# A minibinder against a polymerase beta nucleotidyltransferase domain-containing protein

The target is a polymerase beta nucleotidyltransferase domain-containing protein from unclassified Candidatus Latescibacteria, or possibly one domain of it.

Target sequence: MIATDDMRILLAHAKKYKLTKVILFGSSKEKTDARDIDIGIRGIAPEFFFDFGWELYRDLSKPVDVIDLSKDCLFNRLVEKDGLALYG

Starting binder: MSERLLRETIPGAIKFAIFIAENAKDPNEMQRFRIRSAFAEDDYRRIVREVVEYLNSNGYIAYVEGDYLYVRPANQ

Co-folded model of the target and the binder:
Amino acid sequence: MIATDDMRILLAHAKKYKLTKVILFGSSKEKTDARDIDIGIRGIAPEFFFDFGWELYRDLSKPVDVIDLSKDCLFNRLVEKDGLALYG
Amino acid sequence: MSERLLRETIPGAIKFAIFIAENAKDPNEMQRFRIRSAFAEDDYRRIVREVVEYLNSNGYIAYVEGDYLYVRPANQ
């Protein structure tokens, strides 16, 4: 689970970067006391990927782990299958 | 991926690494972020090499293990 203030900030950044999908995965999907916030995203221009990441690290309450779901691999398919869609 | 996109991406990854290293609660603990991205493997290896070389040459201790870049200030 993700804290309310972190959710609000995450979604504001998602709109800023015009993302088409944001998915919460890993232990942060189910636990608010997880050490990291794990998210998968779609729709980001590649040159902005790391800018999005550090802005989240700056603004969220916990370290963030961001994956770009546009790469087609087994792990990303599992994230989209089993993750919690927050946006899109 | 075009050379131009790589050149725009590498500074972003460096900025991220420096930000987390400089804003860590304990500067002696390695901070990390997922540096693996959607780039093709050759482009990814170039991003990793250039980012790690830059950081290690500019006052940080940095390495990649798995999909993660680990970094802290070199000092202290």

All structures and changes in binding described here come from prediction, not measurement.

## The binder's first helix and first strand

The first step combines T9N, K15N and A38K in the binder, and the modelled interaction gets much weaker. Originally, T9 rests on target F50, K15 pairs with target D51 and lies against W54, and A38 meets target D68 and K71. The variant cannot be placed reliably, so a lost salt bridge and repulsion from target K71 are only plausible explanations.

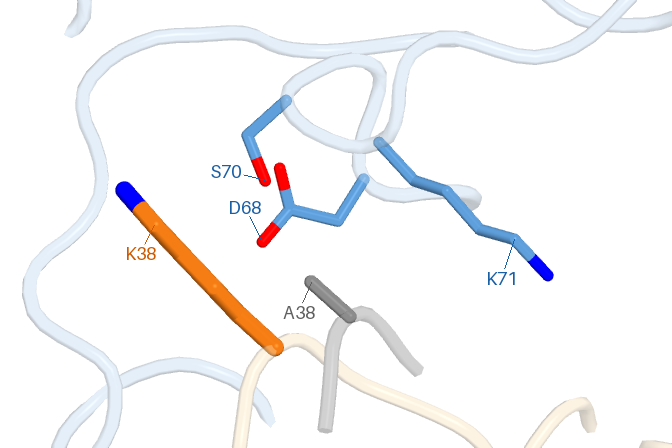
A38K beside target D68, S70 and K71, with the old side chain gray, the new one orange and target residues blue. Here and below, any dashes link polar atoms that lie close in one sampled model; the text goes by what most predictions agree on, which may be fewer bonds.

Back on the starting design, F16I, I20W and I35Y also weaken the modelled interaction sharply. The original residues cover target G53, W54, Y57 and F50, a largely aromatic helical surface. No dependable pose emerges, but reshaping these side chains together may spoil a close fit.

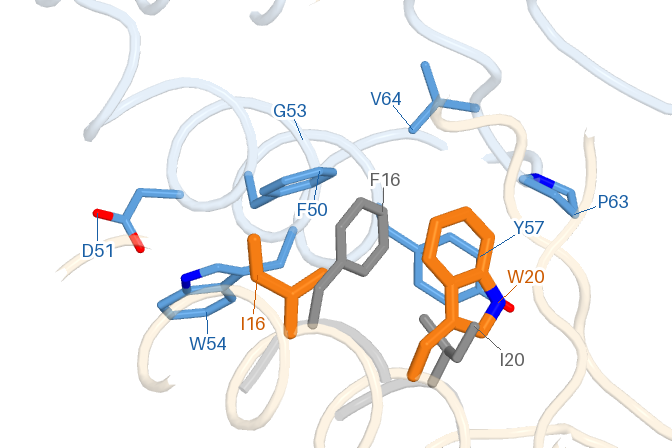
F16I and I20W laid onto the earlier pose, near target G53, W54 and Y57.

With T9Q and R34Y, the modelled interaction gets weaker. Q9 keeps target F50 and hydrogen-bonds to the E47 backbone. Y34 lies against target F49, I67 and D68 but gives up the arginine's salt bridge to D65. Binder R32 picks up that acid, apparently without making good the loss.

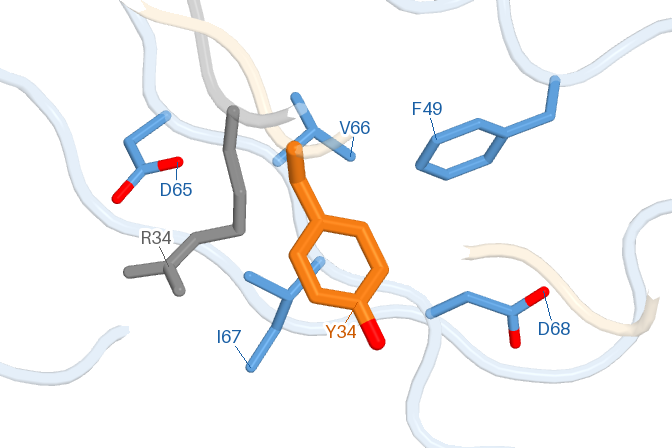
R34Y among target F49, D65, I67 and D68.

Pairing K15H with R34F likewise gives a weaker modelled interaction. H15 still touches target W54, and F34 meets target F49 and I67, but the salt bridges to D51 and D65 disappear. Ring packing seems a poor substitute for these charge pairs.

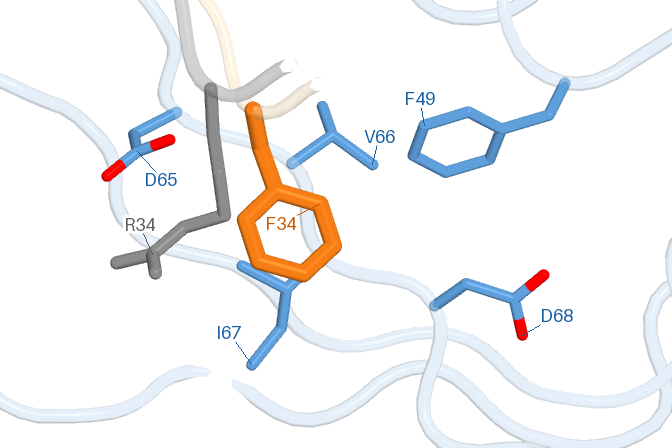
R34F with target F49, D65 and I67.

Next come F19Q, Q31I and I35L, which leave the modelled interaction much weaker. Q31 only grazes the target, whereas F19 spans target W54, Y57 and R58, and I35 sits on target F50. Losing the broad F19 ring is a reasonable suspect, though there is no trustworthy pose to check.

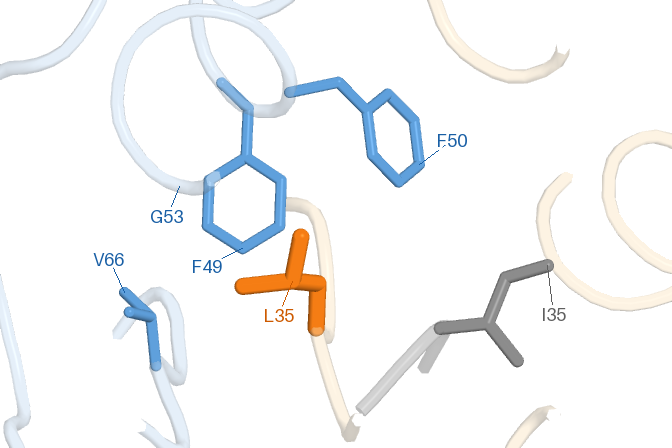
I35L near target F49, F50 and V66.

## Around target E47, F50 and K71

The modelled interaction weakens greatly with E8I, A13L and R36I. E8 and R36 sit near like charges, target E47 and K71, so removing them might have helped. A13, however, lies against target F50, where leucine may not fit. The variant's placement is too uncertain to confirm this.

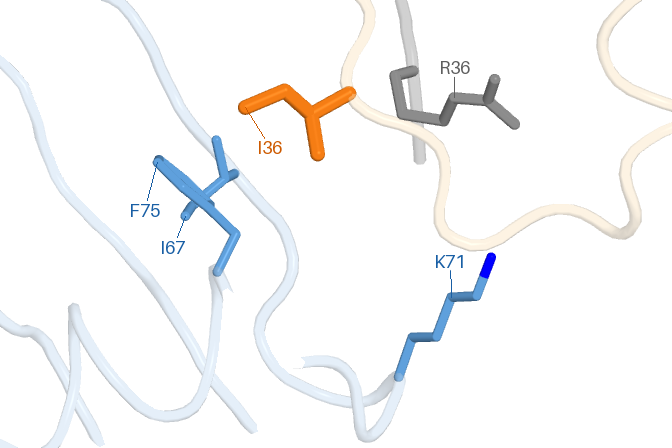
R36I near target I67, K71 and F75.

L5Y with T9H makes the modelled interaction much weaker too. L5 and T9 originally lean on target E47 and F50, respectively. No clear binding arrangement survives, perhaps because rings crowd this end of the binder helix.

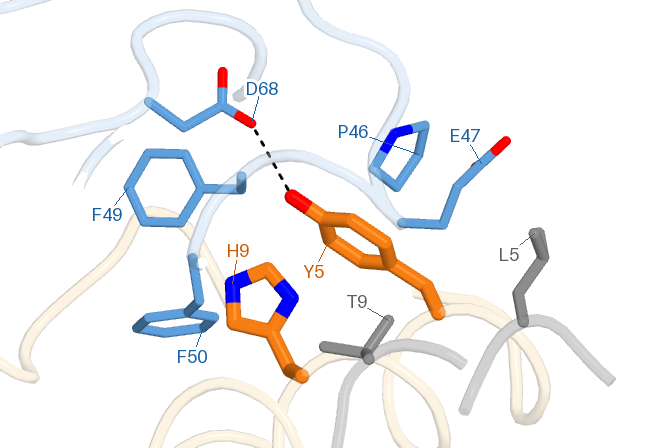
L5Y and T9H beside target P46, E47 and F50.

After L5A, A38V and F39A, the modelled interaction is weaker. A5 hardly reaches target E47, V38 has no lasting partner, and A39 meets target K71 where the phenylalanine met P46. Thinner packing across these positions probably explains the decline.

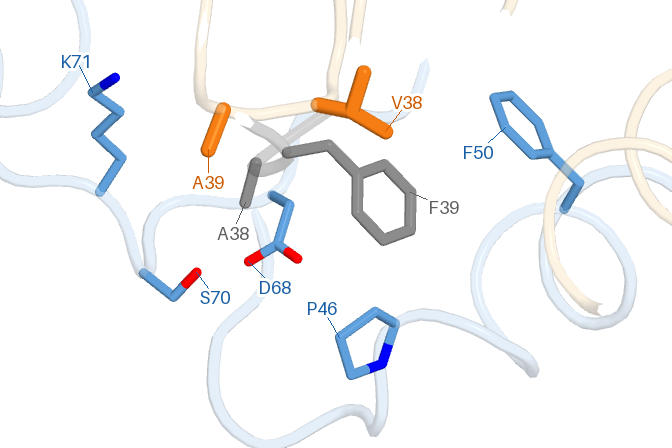
A38V and F39A with target P46, D68 and K71.

## The target's aromatic helix and the region around D68

The next step introduces G12S, F16Y and I20M, and the modelled interaction gets stronger. S12 hydrogen-bonds to target D51, which glycine only brushed. Y16 preserves the packing on target G53, W54 and Y57 while adding a hydrogen bond to the G53 backbone, and M20 stays on target Y57. Adding polar contacts without sacrificing packing is the likely benefit. All three are carried forward in the best design so far.

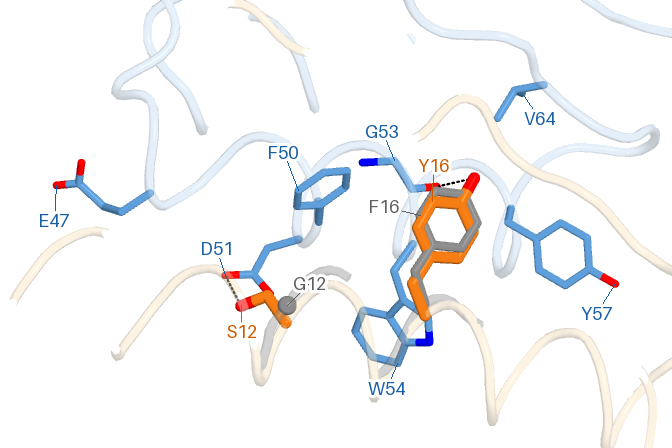
G12S and F16Y facing target D51, G53, W54 and Y57.

On that background, Q31M, F33Y and R34I produce a much weaker modelled interaction, with no reliable pose. Isoleucine cannot keep the salt bridge from R34 to target D65, and a hydroxyl may be unwelcome where F33 meets target F50.

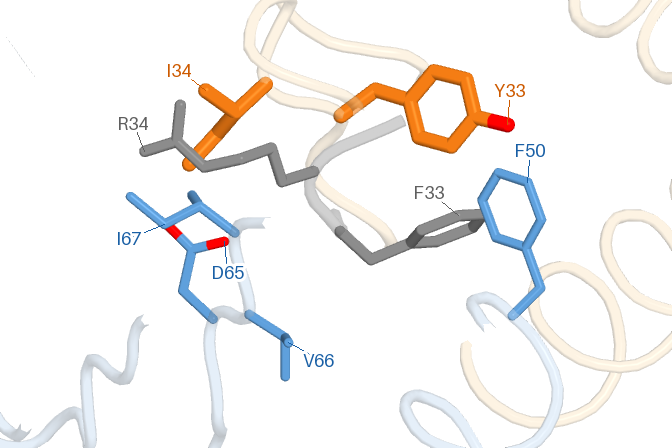
F33Y and R34I near target F50, D65 and I67.

A38N together with N56E strengthens the modelled interaction. Where alanine simply touched target D68, N38 makes a backbone hydrogen bond to it, hydrogen-bonds to target S70 and rests on K71. Binder S37 also gains a hydrogen bond to target D68, and binder L5 and T9 extend their packing. E56, on the second helix, has no persistent target contact, so N38 is the likelier contributor, though it is not tested alone. Both are kept.

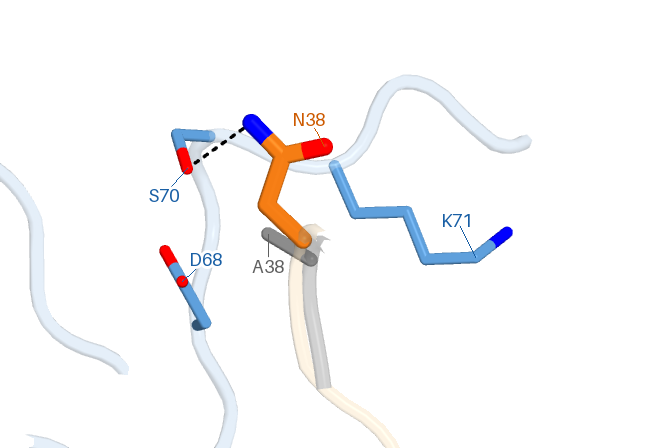
A38N alongside target D68, S70 and K71.

Combining the reversion M20I with Q31R makes the modelled interaction much weaker. I20 still touches target Y57, R31 gains a hydrogen bond to that tyrosine, and binder Y16 reaches target F50. These contacts do not explain the drop.

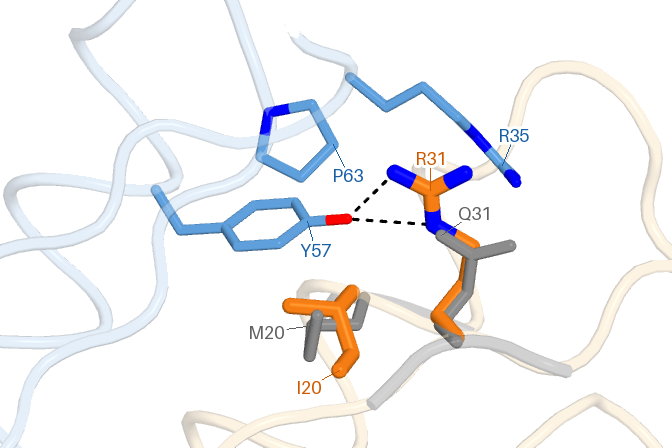
M20I and Q31R near target R35, Y57 and P63.

A much weaker modelled interaction also follows F19K, R36W and N38Q, and the pose becomes uncertain. Lysine removes the ring that covers target W54 and Y57 and brings a positive charge toward target R58. Glutamine may also be too long to reproduce the hydrogen bond from N38 to target S70.

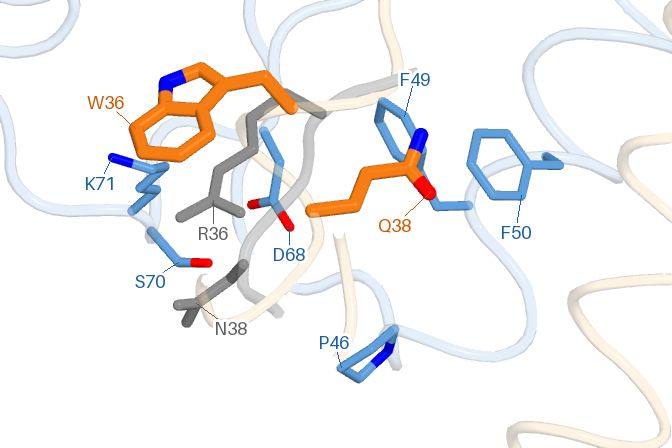
R36W and N38Q laid onto the earlier pose, with target F49, D68, S70 and K71.

## The binder's loops and the contact with target D65

R36G and Y68R weaken the modelled interaction. Binder R68 turns the tyrosine's hydrogen bond with target D65 into a salt bridge, and G36 removes a like charge near target K71. Yet binder L5, E8 and T9 lose packing against target P46 and E47, possibly because glycine loosens the loop and shifts the binder.

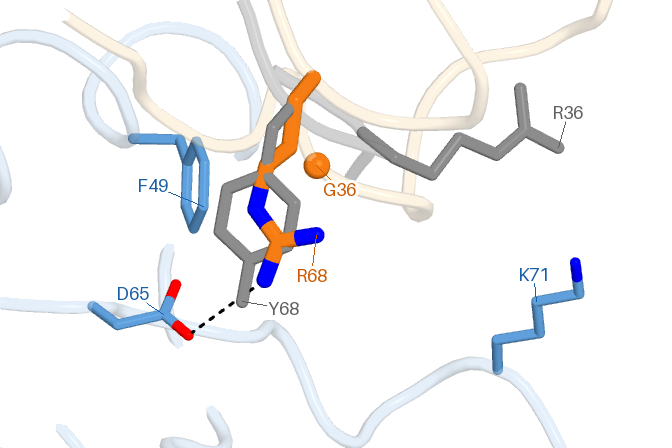
R36G and Y68R with target F49, D65 and K71.

With E29R and F39Q, the modelled interaction again gets weaker. Position 29, previously without a steady partner, now puts a positive charge near target R35. Q39 only skims target F50, where phenylalanine covered both P46 and F50, and binder N38 loses its backbone bond to target D68. Either replacement could be responsible.

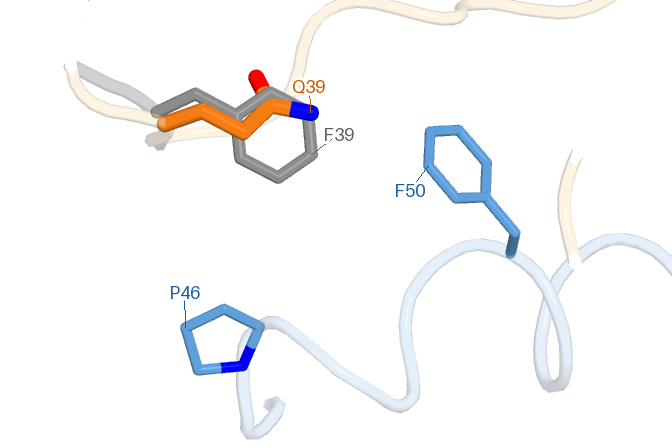
F39Q beside target P46 and F50.

## Around target W54 and Y57

K15Y and N23W leave the modelled interaction far weaker, without a credible pose. N23 scarcely reaches target Y57, so the effect of tryptophan there is hard to judge. Tyrosine forfeits the salt bridge to target D51, as the asparagine and histidine tried at position 15 do.

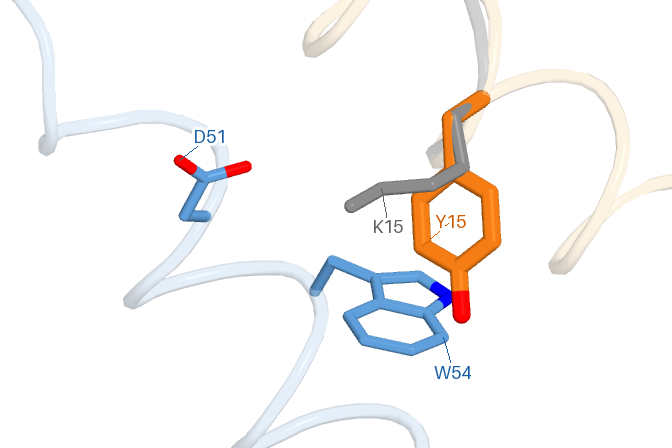
K15Y laid onto the earlier pose, next to target D51 and W54.

When Q31R and Y68R come together, the modelled interaction gets stronger. R68 forms its salt bridge with target D65, while R31 holds no steady target contact. Binder K25 now lies on target Y57 and hydrogen-bonds to the backbones of Y57 and L60, although binder N38 leaves target K71. Each arginine appeared earlier in a losing step, so either their partners then, M20I and R36G, did the harm, or the arginines work jointly. Both join the best design so far.

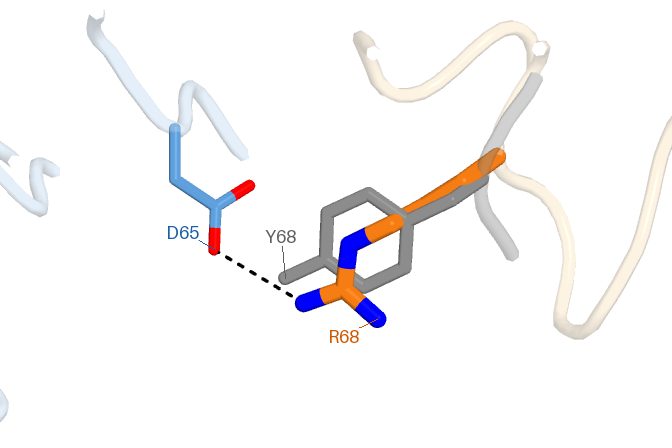
Y68R opposite target D65.

The replacements A13I and M20Y weaken the modelled interaction greatly. A13 sits against target F50 and M20 against target Y57, and the variant has no well-defined placement. Crowding is a plausible cause, consistent with the earlier step containing A13L.

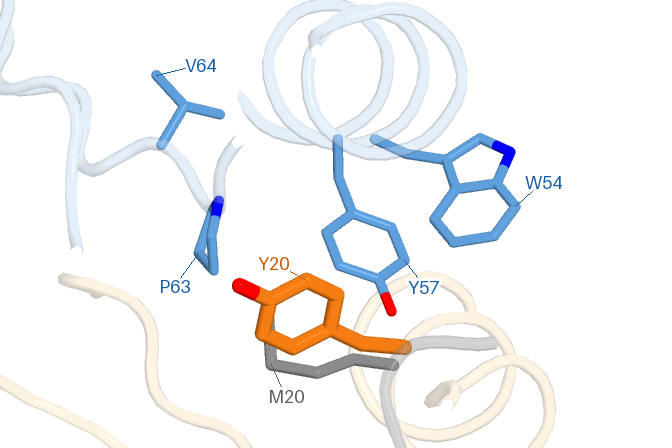
M20Y near target W54, Y57 and P63.

With Y16S, K25N and R36Q, the modelled interaction is much weaker and the pose unresolved. Serine cannot cover target G53, W54 and Y57 as tyrosine does, and asparagine probably falls short of the target backbone that K25 reaches. Any relief of repulsion between R36 and target K71 appears insufficient.

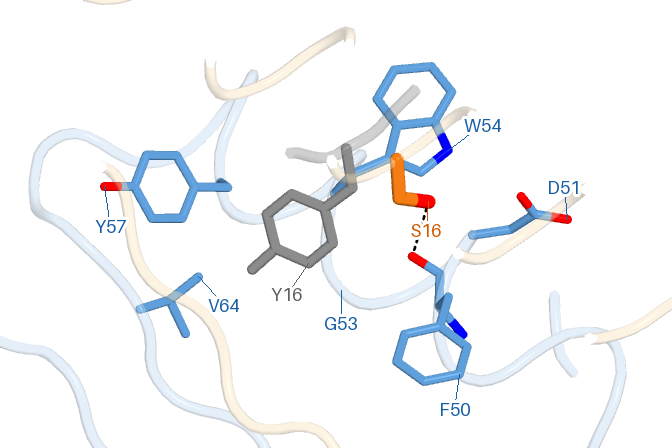
Y16S facing target G53, W54 and Y57.

## The whole interface

The best design overall carries G12S, F16Y, I20M, Q31R, A38N, N56E and Y68R, and its modelled interaction is much stronger than that of the starting binder.

Final sequence: MSERLLRETIPSAIKYAIFMAENAKDPNEMRRFRIRSNFAEDDYRRIVREVVEYLESNGYIAYVEGDRLYVRPANQ

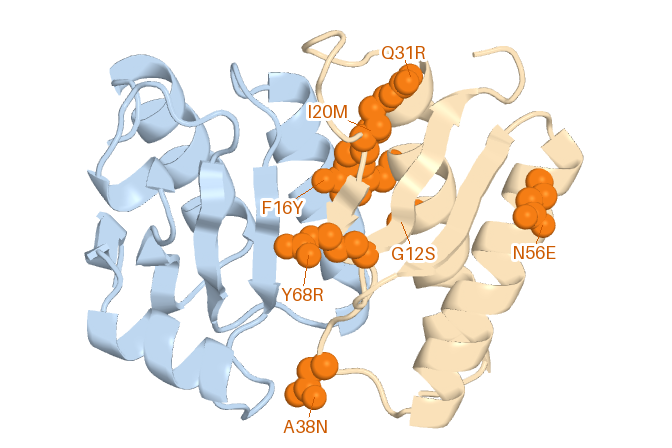
The final complex, with the target pale blue, the binder pale orange and side chains that differ from the start as orange spheres.

Because replacements always come in groups, preferences at single positions remain inferences. The predictions favor aromatic rings at binder positions 16 and 19 over target W54 and Y57, with flexible M20 alongside. The Y16 hydrogen bond is absent from the final model, but its packing persists. Around target F50, they favor small side chains at binder positions 9 and 13 and hydrophobic ones at 33, 35 and 39.

Around this core, the predictions favor partners for the target's acids: binder S12 and K15 for D51, binder R34 and R68 for D65, and binder S37 and N38 for D68, with N38 also reaching target S70. Binder K25 adds a long side chain that engages the target backbone at Y57 and L60. The changes to avoid, on this evidence, are enlarging the small residues facing target F50, stripping rings from the core, and trading salt bridges for packing alone.